# Tuning a nanobody against an Acetobacterium DUF5348 protein

The target is a DUF5348 domain-containing protein from Acetobacterium, and the sequence used here may be one domain of it. The site of interest is a patch of β-strands with adjoining loops and part of a helix. The binder is a 126-residue nanobody with three variable loops, CDR1, CDR2 and CDR3.

Target sequence: MKKGTLLVSGNKTYQIVGLNGRDLVLVETSGNYDQVLIYGPQELWLLIEENRFELVVEGKKKSSGKK

Starting nanobody: QVQLQESGGGLVQAGGSLTLSCAVSGLISRLYLMGWFRQAPGKEREFVAAIFTSGGDTYYTDSVKGRFTISRDNAKNTVFLQMNSLKPEDTAVYYCAALERRGGSLVFSKSTADYWGQGTQVTVSS

Predicted starting complex, target first:
């Protein structure tokens, strides 16, 4: 995952804005801008696998394998 | 364990500049992230800027990008917010906040920051 990647959780959208060491720094881009989230890369991938976050793929609504 | 004290607030005309300071004391070595929030009358407290204690990377809310700069003086344990091109909508009480390093994921927000200062008023007249 890289800077600029968008993720959705519930009705909120987040963007990866950079790194701190190996940790990914995310900020909410919907409305309120009220928090900064910090995840290890493996932890964020686990959350995506658990459907707590969904990746937003440019040009498509959601690009997950159908199976 | 950590004390935060803001200073530098005041009244300034639109287009003007102001520098806020946050003096940090106590167990400073435990801090991972420091930053600024603000609360305008009748609004929720909102994130403004953050700086990481290691590496010094910074993040800003969109409405202040290009106008505000957060920085640290490690030797003096002080965090600064340089505010330029001030607008009336920047009027608020500004709070210094800090977050300790913990294992796992972290959130720096109005509900999860570990330490807060008492706030300093910034008023921008049109």
């Amino acid at each position: 995952m890289k800077k600029g990647t968008l993720l959705v959780s519930g009705n909120k959208t987040y963007q990866i804005v950079g790194l701190n060491g190996r940790d990914l720094v995310l900020v909410e881009t919907s409305g309120n801008y009220d928090q900064v989230l910090i995840y290890g890369p493996q932890e964020l991938w686990l959350l995506i696998e658990e459907n707590r976050f969904e990746l937003v793929v440019e040009g498509k609504k959601k690009s997950s394998g159908k199976k | 364990q950590v004390q935060l004290q803001e200073s530098g607030g005041g009244l300034v005309q639109a287009g003007g500049s102001l520098t806020l300071s946050c003096a940090v004391s106590g167990l400073i070595s435990r801090l991972y992230l420091m930053g600024w929030f603000r609360q305008a009358p009748g609004k929720e407290r909102e994130f403004v800027a953050a700086i990481f204690t290691s590496g010094g990377d910074t993040y800003y809310t969109d409405s202040v990008k290009g106008r505000f700069t957060i920085s640290r003086d490690n030797a003096k344990n002080t965090v600064f917010l340089q505010m330029n091109s001030l607008k009336p909508e920047d009027t608020a009480v500004y709070y210094c906040a800090a977050l300790e390093r913990r294992g796992g994921s972290l959130v720096f927000s109005k509900s999860t920051a570990d330490y807060w200062g008492q706030g300093t008023q910034v008023t921008v007249s049109s």

Numbering runs sequentially along each chain and follows no antibody scheme. On the target, the site's strands include Val17 to Asn20, Asp23, Val25 and Val36 to Tyr39. Gly31 to Gln35 and Gly40 lie in loops, and Glu43 is helical.

All structures here are computed, so read every effect on binding as a prediction, not a measurement. Each mutant is built on and compared with the template, meaning the best design so far. The first template is the starting nanobody, which has no reliable modeled placement on the target.

## The CDR3 and CDR2 loops

L106Y with F108T, both in CDR3, renders the binder less sticky toward the target in the model. One aliphatic side chain becomes aromatic, while an aromatic one becomes small and polar. Neither template nor mutant docks convincingly, so contacts cannot explain the decline, and both substitutions are dropped.

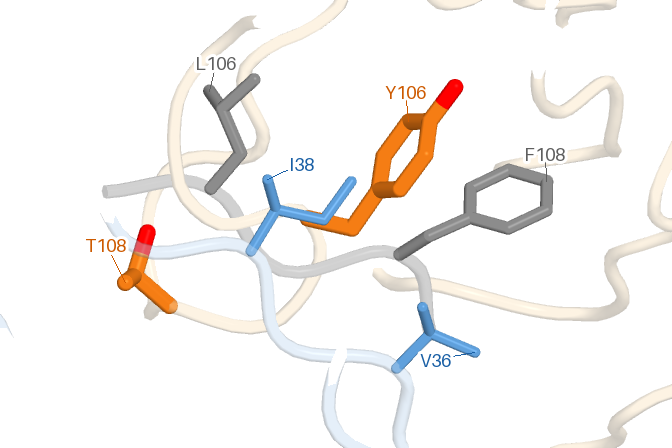
Close-up of L106Y and F108T with target Val36 and Ile38, showing old side chains in gray, new ones in orange and target residues in blue. Dashes in these pictures mark polar contacts in a single prediction; the description keeps to bonds found in a majority of the models.

The next mutant pairs F52T in CDR2 with S105M in CDR3, and predicted affinity worsens. It gives up an aromatic ring in one loop and adds a long, greasy side chain in the other. The placement stays uncertain, and we cannot apportion blame. Neither change is kept.

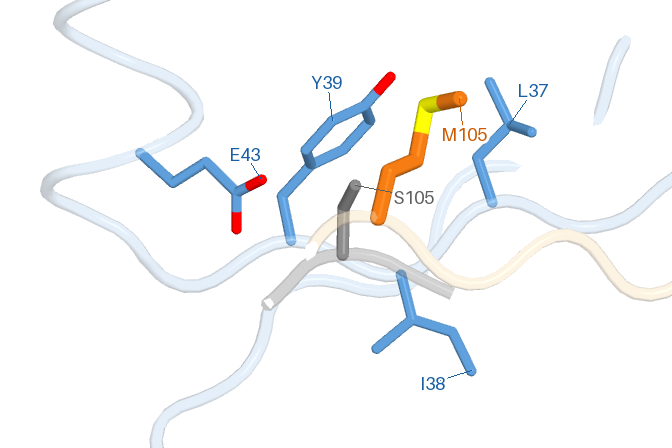
Close-up of S105M with target Leu37, Ile38, Tyr39 and Glu43.

S105K alone makes computed binding weaker and is discarded. There is still no trustworthy complex to inspect. Since lysine and methionine are both much longer than serine, one tentative inference is that binder position 105 prefers a short side chain.

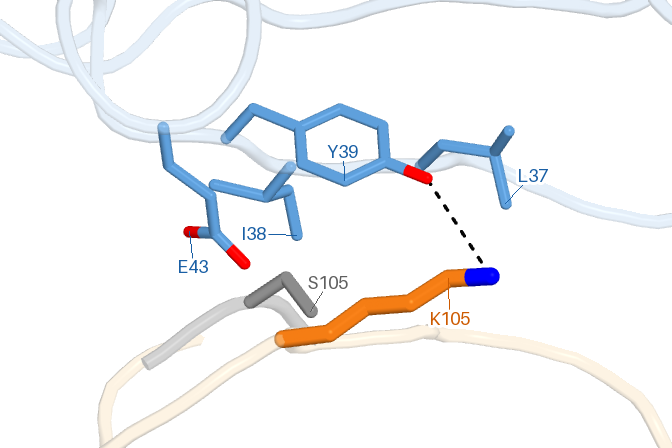
Close-up of S105K with target Leu37, Ile38, Tyr39 and Glu43.

For the mutant with V107Y and F108Y in CDR3, predicted affinity declines. Both substitutions add a hydroxyl, and the first also adds considerable bulk. With the binding mode unresolved before and after, no particular contact accounts for the result, and the template stands.

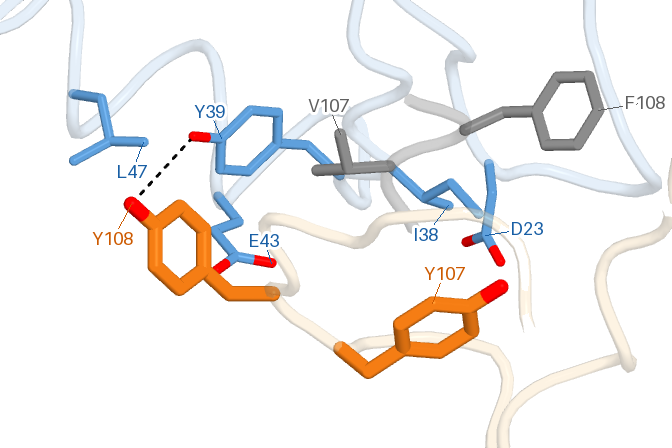
Close-up of F108Y and V107Y with target Asp23, Ile38, Tyr39, Glu43 and Leu47, the old binder laid onto the new pose.

Checked by itself in silico, F108Y looks like a wash. The extra hydroxyl leaves the placement unsettled and is not adopted. This comparison suggests that the previous decline comes from V107Y, either alone or through the pairing.

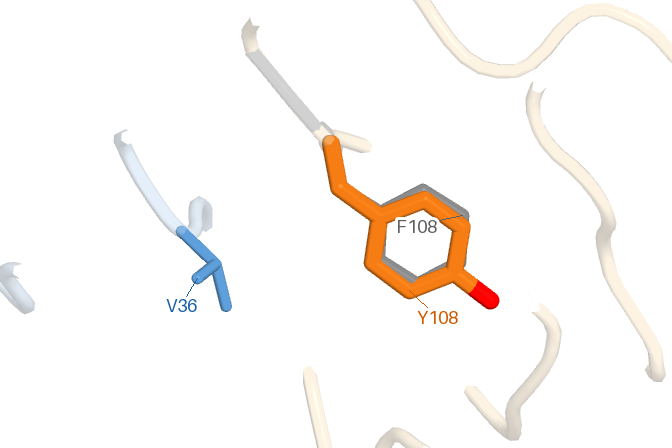
Close-up of F108Y with target Val36.

## CDR1 and the target's strands

Y32H in CDR1 leaves the binder less sticky toward the target, according to the model. Histidine keeps a ring but lacks tyrosine's reach and hydroxyl. Again there are no dependable contacts to compare, and the template keeps Tyr32.

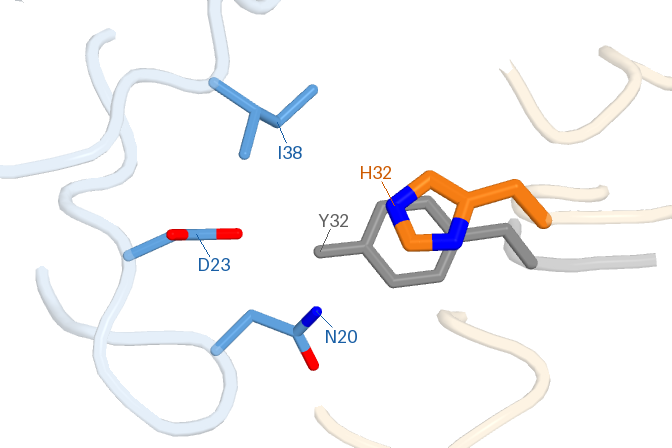
Close-up of Y32H with target Asn20, Asp23 and Ile38.

Next door comes L33M, and predicted affinity improves greatly. Where the Leu33 design has no settled placement, this mutant docks confidently, with Met33 resting against target Val36. Methionine is hydrophobic like leucine but unbranched and more flexible, so it may fit against the valine in a way leucine cannot. Because the substitution stands alone, it earns the credit, and this mutant becomes the template.

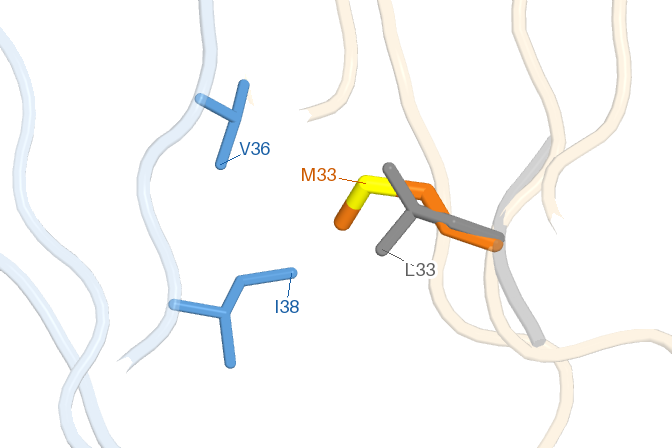
Close-up of L33M with target Val36 and Ile38.

Combining M33A with G103S in CDR3 makes modeled binding much weaker. In the template, Met33 contacts target Val36, whereas Gly103 has no persistent partner, and the mutant no longer docks reliably. Alanine is probably too short to supply the packing that methionine offers. Still, glycine can matter to a loop's shape without touching the target, so G103S may contribute. Both are set aside.

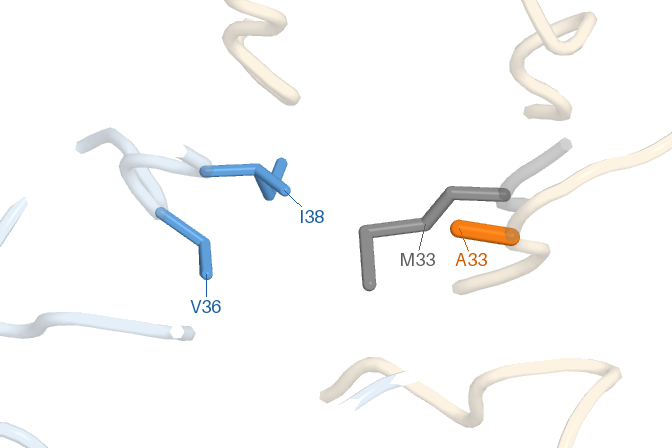
Close-up of M33A with target Val36 and Ile38.

For the Y32Q and L106Y mutant, predicted affinity falls sharply. The template's Tyr32 hydrogen-bonds to target Asn20 and Asp23 while lying against Ile38. Its Leu106 also rests on Ile38 and forms a main-chain hydrogen bond with it. Both substitutions therefore alter the packing around the same isoleucine, and the mutant loses its defined placement. Glutamine may be a poor stand-in for the ring, or tyrosine too bulky at 106. Neither is kept.

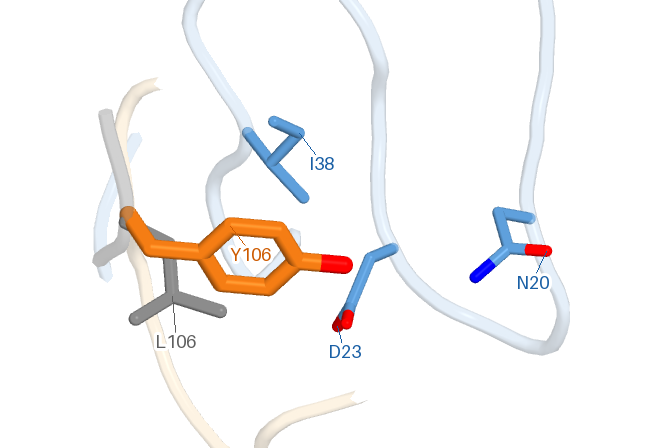
Close-up of L106Y with target Asn20, Asp23 and Ile38.

Tested in silico, Y32K with S54D in CDR2 looks like a major downgrade. The template's Ser54 only grazes target Asn20, so Tyr32 has more to lose, and no credible complex survives the pair. Lysine might seem a natural partner for target Asp23, but it lacks a flat ring to lay on Ile38. That reading also fits the histidine and glutamine mutants, although the added acid at 54 may share the blame. The template is unchanged.

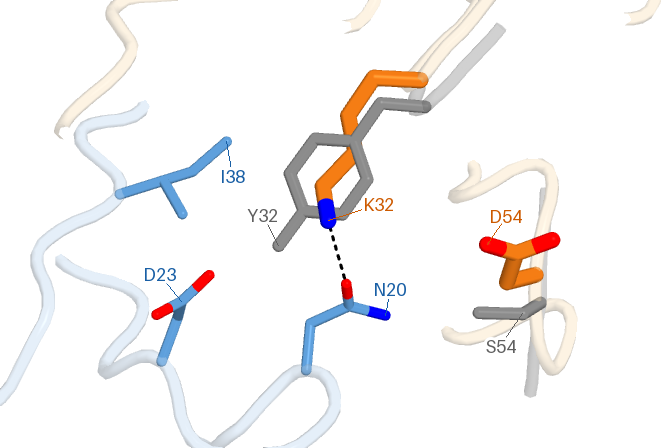
Close-up of Y32K and S54D with target Asn20, Asp23 and Ile38.

## The CDR2 rim and the CDR3 backbone

D57I in CDR2 is predicted to render the binder less sticky toward the target. Binder Asp57 just brushes target Leu19, and isoleucine does no more, so the contacts do not explain the loss. A hydrophobic residue placed near another does not necessarily pack with it, and Asp57 stays.

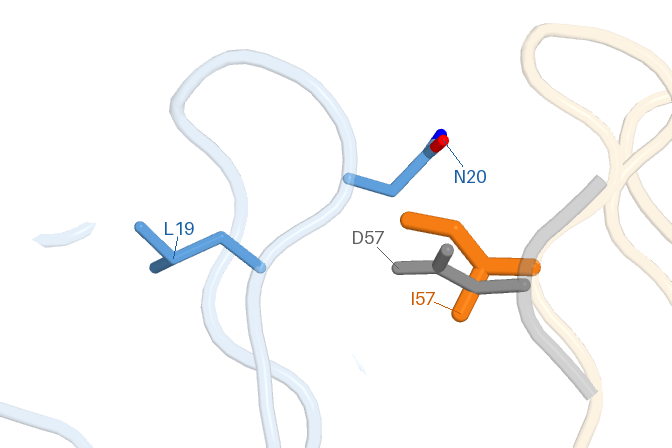
Close-up of D57I with target Leu19 and Asn20.

With L106K and S109L in CDR3, computed affinity worsens markedly. In the template, Leu106 holds target Ile38 through both backbone and side chain, and Ser109 sits against target Gln35. The mutant's placement becomes uncertain. A charge beside the isoleucine could be costly, as could extra bulk beside the glutamine, but this pair cannot distinguish them. Both are dropped.

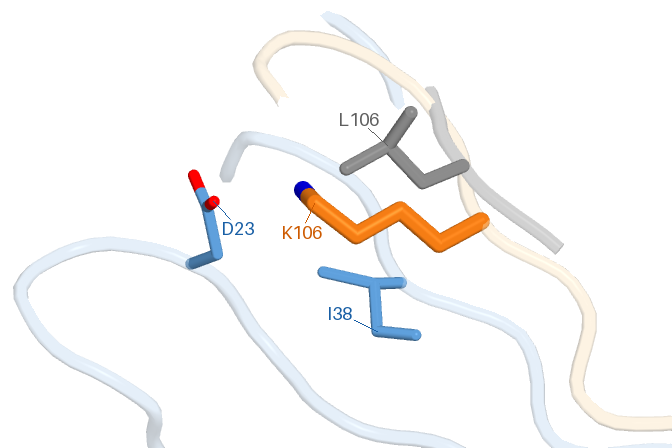
Close-up of L106K with target Asp23 and Ile38.

S105G together with L106N makes predicted binding stronger. The template's Ser105 leans on target Tyr39 and hydrogen-bonds to Glu43 through its side chain and backbone, and Gly105 retains only the backbone bond. Asn106 preserves leucine's main-chain bond and packing with target Ile38.

No contact is gained at either position, so the improvement has no evident source and belongs to the pair. Asparagine is close to leucine in shape, which may explain why it is tolerated while the mutants with tyrosine or lysine here fare poorly. Both substitutions enter the template.

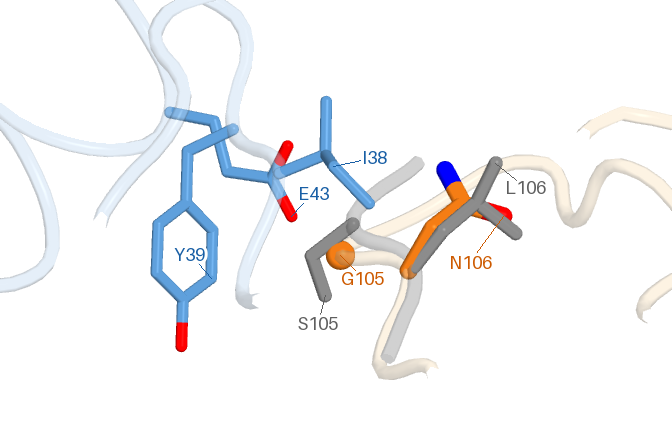
Close-up of L106N and S105G with target Ile38, Tyr39 and Glu43.

For the mutant with S54R and G105S, predicted affinity improves. Arg54, like the serine before it, only skims target Asn20. Position 105 returns to serine, trading glycine's backbone bond to target Glu43 for packing against Tyr39 and Glu43. Alongside it, binder Gly104 gains a main-chain hydrogen bond with target Gly40.

CDR3 may be seating better along the target's strand, though an effect of the arginine cannot be excluded. Both changes are carried forward, giving a template with Met33, Arg54, Ser105 and Asn106.

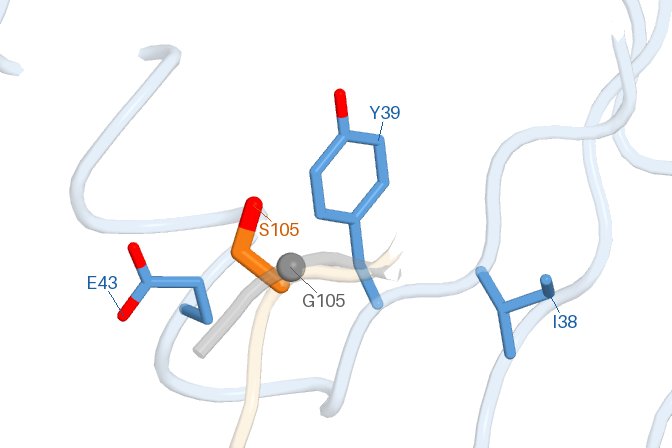
Close-up of G105S with target Ile38, Tyr39 and Glu43.

Checked in silico, D57Y with S109Y looks like a steep downgrade. The template's Asp57 makes glancing contact with target Leu19 and its Ser109 lies against Gln35, but the mutant has no reliable docking. Each position has now fared poorly with two larger, more hydrophobic residues. Crowding at 109 is plausible, although that position is never changed alone. Neither tyrosine is retained.

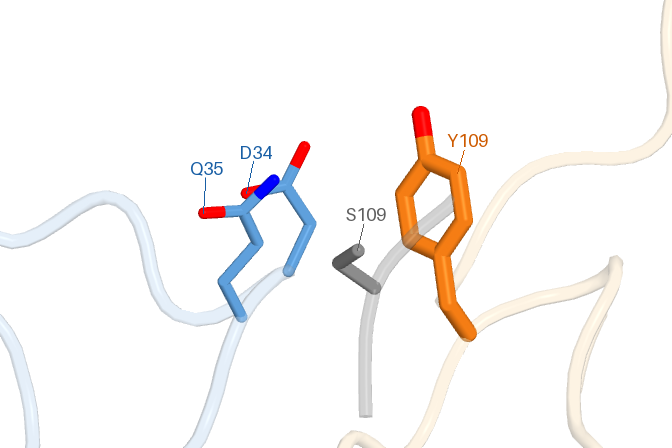
Close-up of S109Y with target Asp34 and Gln35.

Y59R in CDR2 with G104S in CDR3 leaves the binder far less sticky toward the target in the model. The template's Tyr59 covers target Val17 and Val25, its Gly104 bonds to the backbone of target Gly40, and the mutant loses any definite placement. Arginine brings charge to a hydrophobic patch, while serine may restrict backbone angles open to glycine. Either could be responsible, and both are discarded.

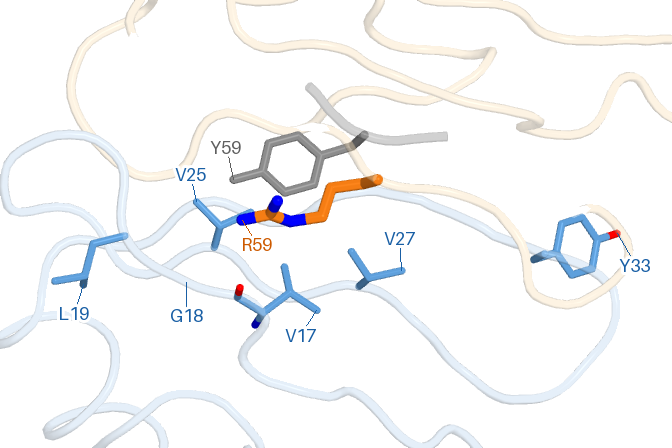
Close-up of Y59R with target Val17, Gly18, Leu19, Val25, Val27 and Tyr33.

## What this target wants from a binder

The best design differs from the start by L33M, S54R and L106N. Its predicted binding is far better, and its interface is modeled with confidence.

Final nanobody: QVQLQESGGGLVQAGGSLTLSCAVSGLISRLYMMGWFRQAPGKEREFVAAIFTRGGDTYYTDSVKGRFTISRDNAKNTVFLQMNSLKPEDTAVYYCAALERRGGSNVFSKSTADYWGQGTQVTVSS

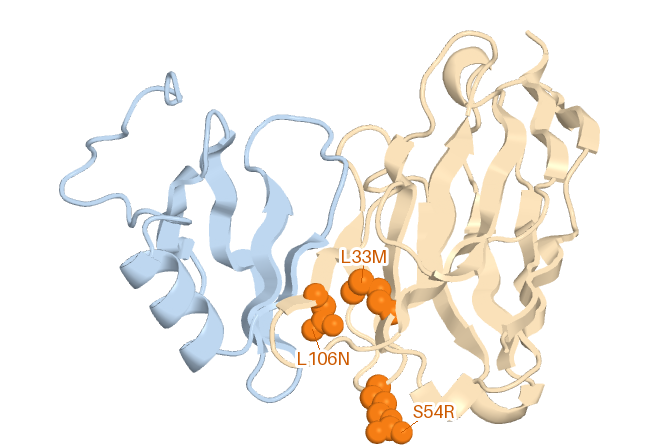
The whole final complex, with the target in pale blue, the binder in pale orange and side chains that differ from the start as orange spheres.

The predictions favor hydrophobic cover for the target's strands. Binder Met33 on target Val36 is the best-supported choice. Aromatic rings extend the cover, with binder Tyr59 on target Val17 and Val25, Phe52 on Asn20, Val25 and Ile38, and Tyr32 on Ile38. Target Asp23 takes a hydrogen bond from Tyr32 and a salt bridge from binder Arg101.

They also favor a CDR3 that pairs with the target's backbone, joining binder Gly104 to target Gly40, Asn106 to Ile38 and Phe108 to Val36. Modest side chains accompany that pairing: binder Ser105 against target Tyr39 and Glu43, Val107 against Gln35 and Leu37, and Ser109 against Gln35.

The framework contributes too, though no mutant tests it. Binder Phe47 lies against target Tyr33, Asp34 and Val36, while binder Tyr60 to Ser63 meet the target's Gly31 to Tyr33 loop, largely through hydrogen bonds.

The predictions disfavor leucine at binder position 33, histidine at 32, lysine at 105 and isoleucine at 57. On the weaker evidence of paired substitutions, they also discourage shortening Met33, removing the rings at 32, 52, 59 or 108, replacing Gly104, and putting large side chains at 106, 107 or 109.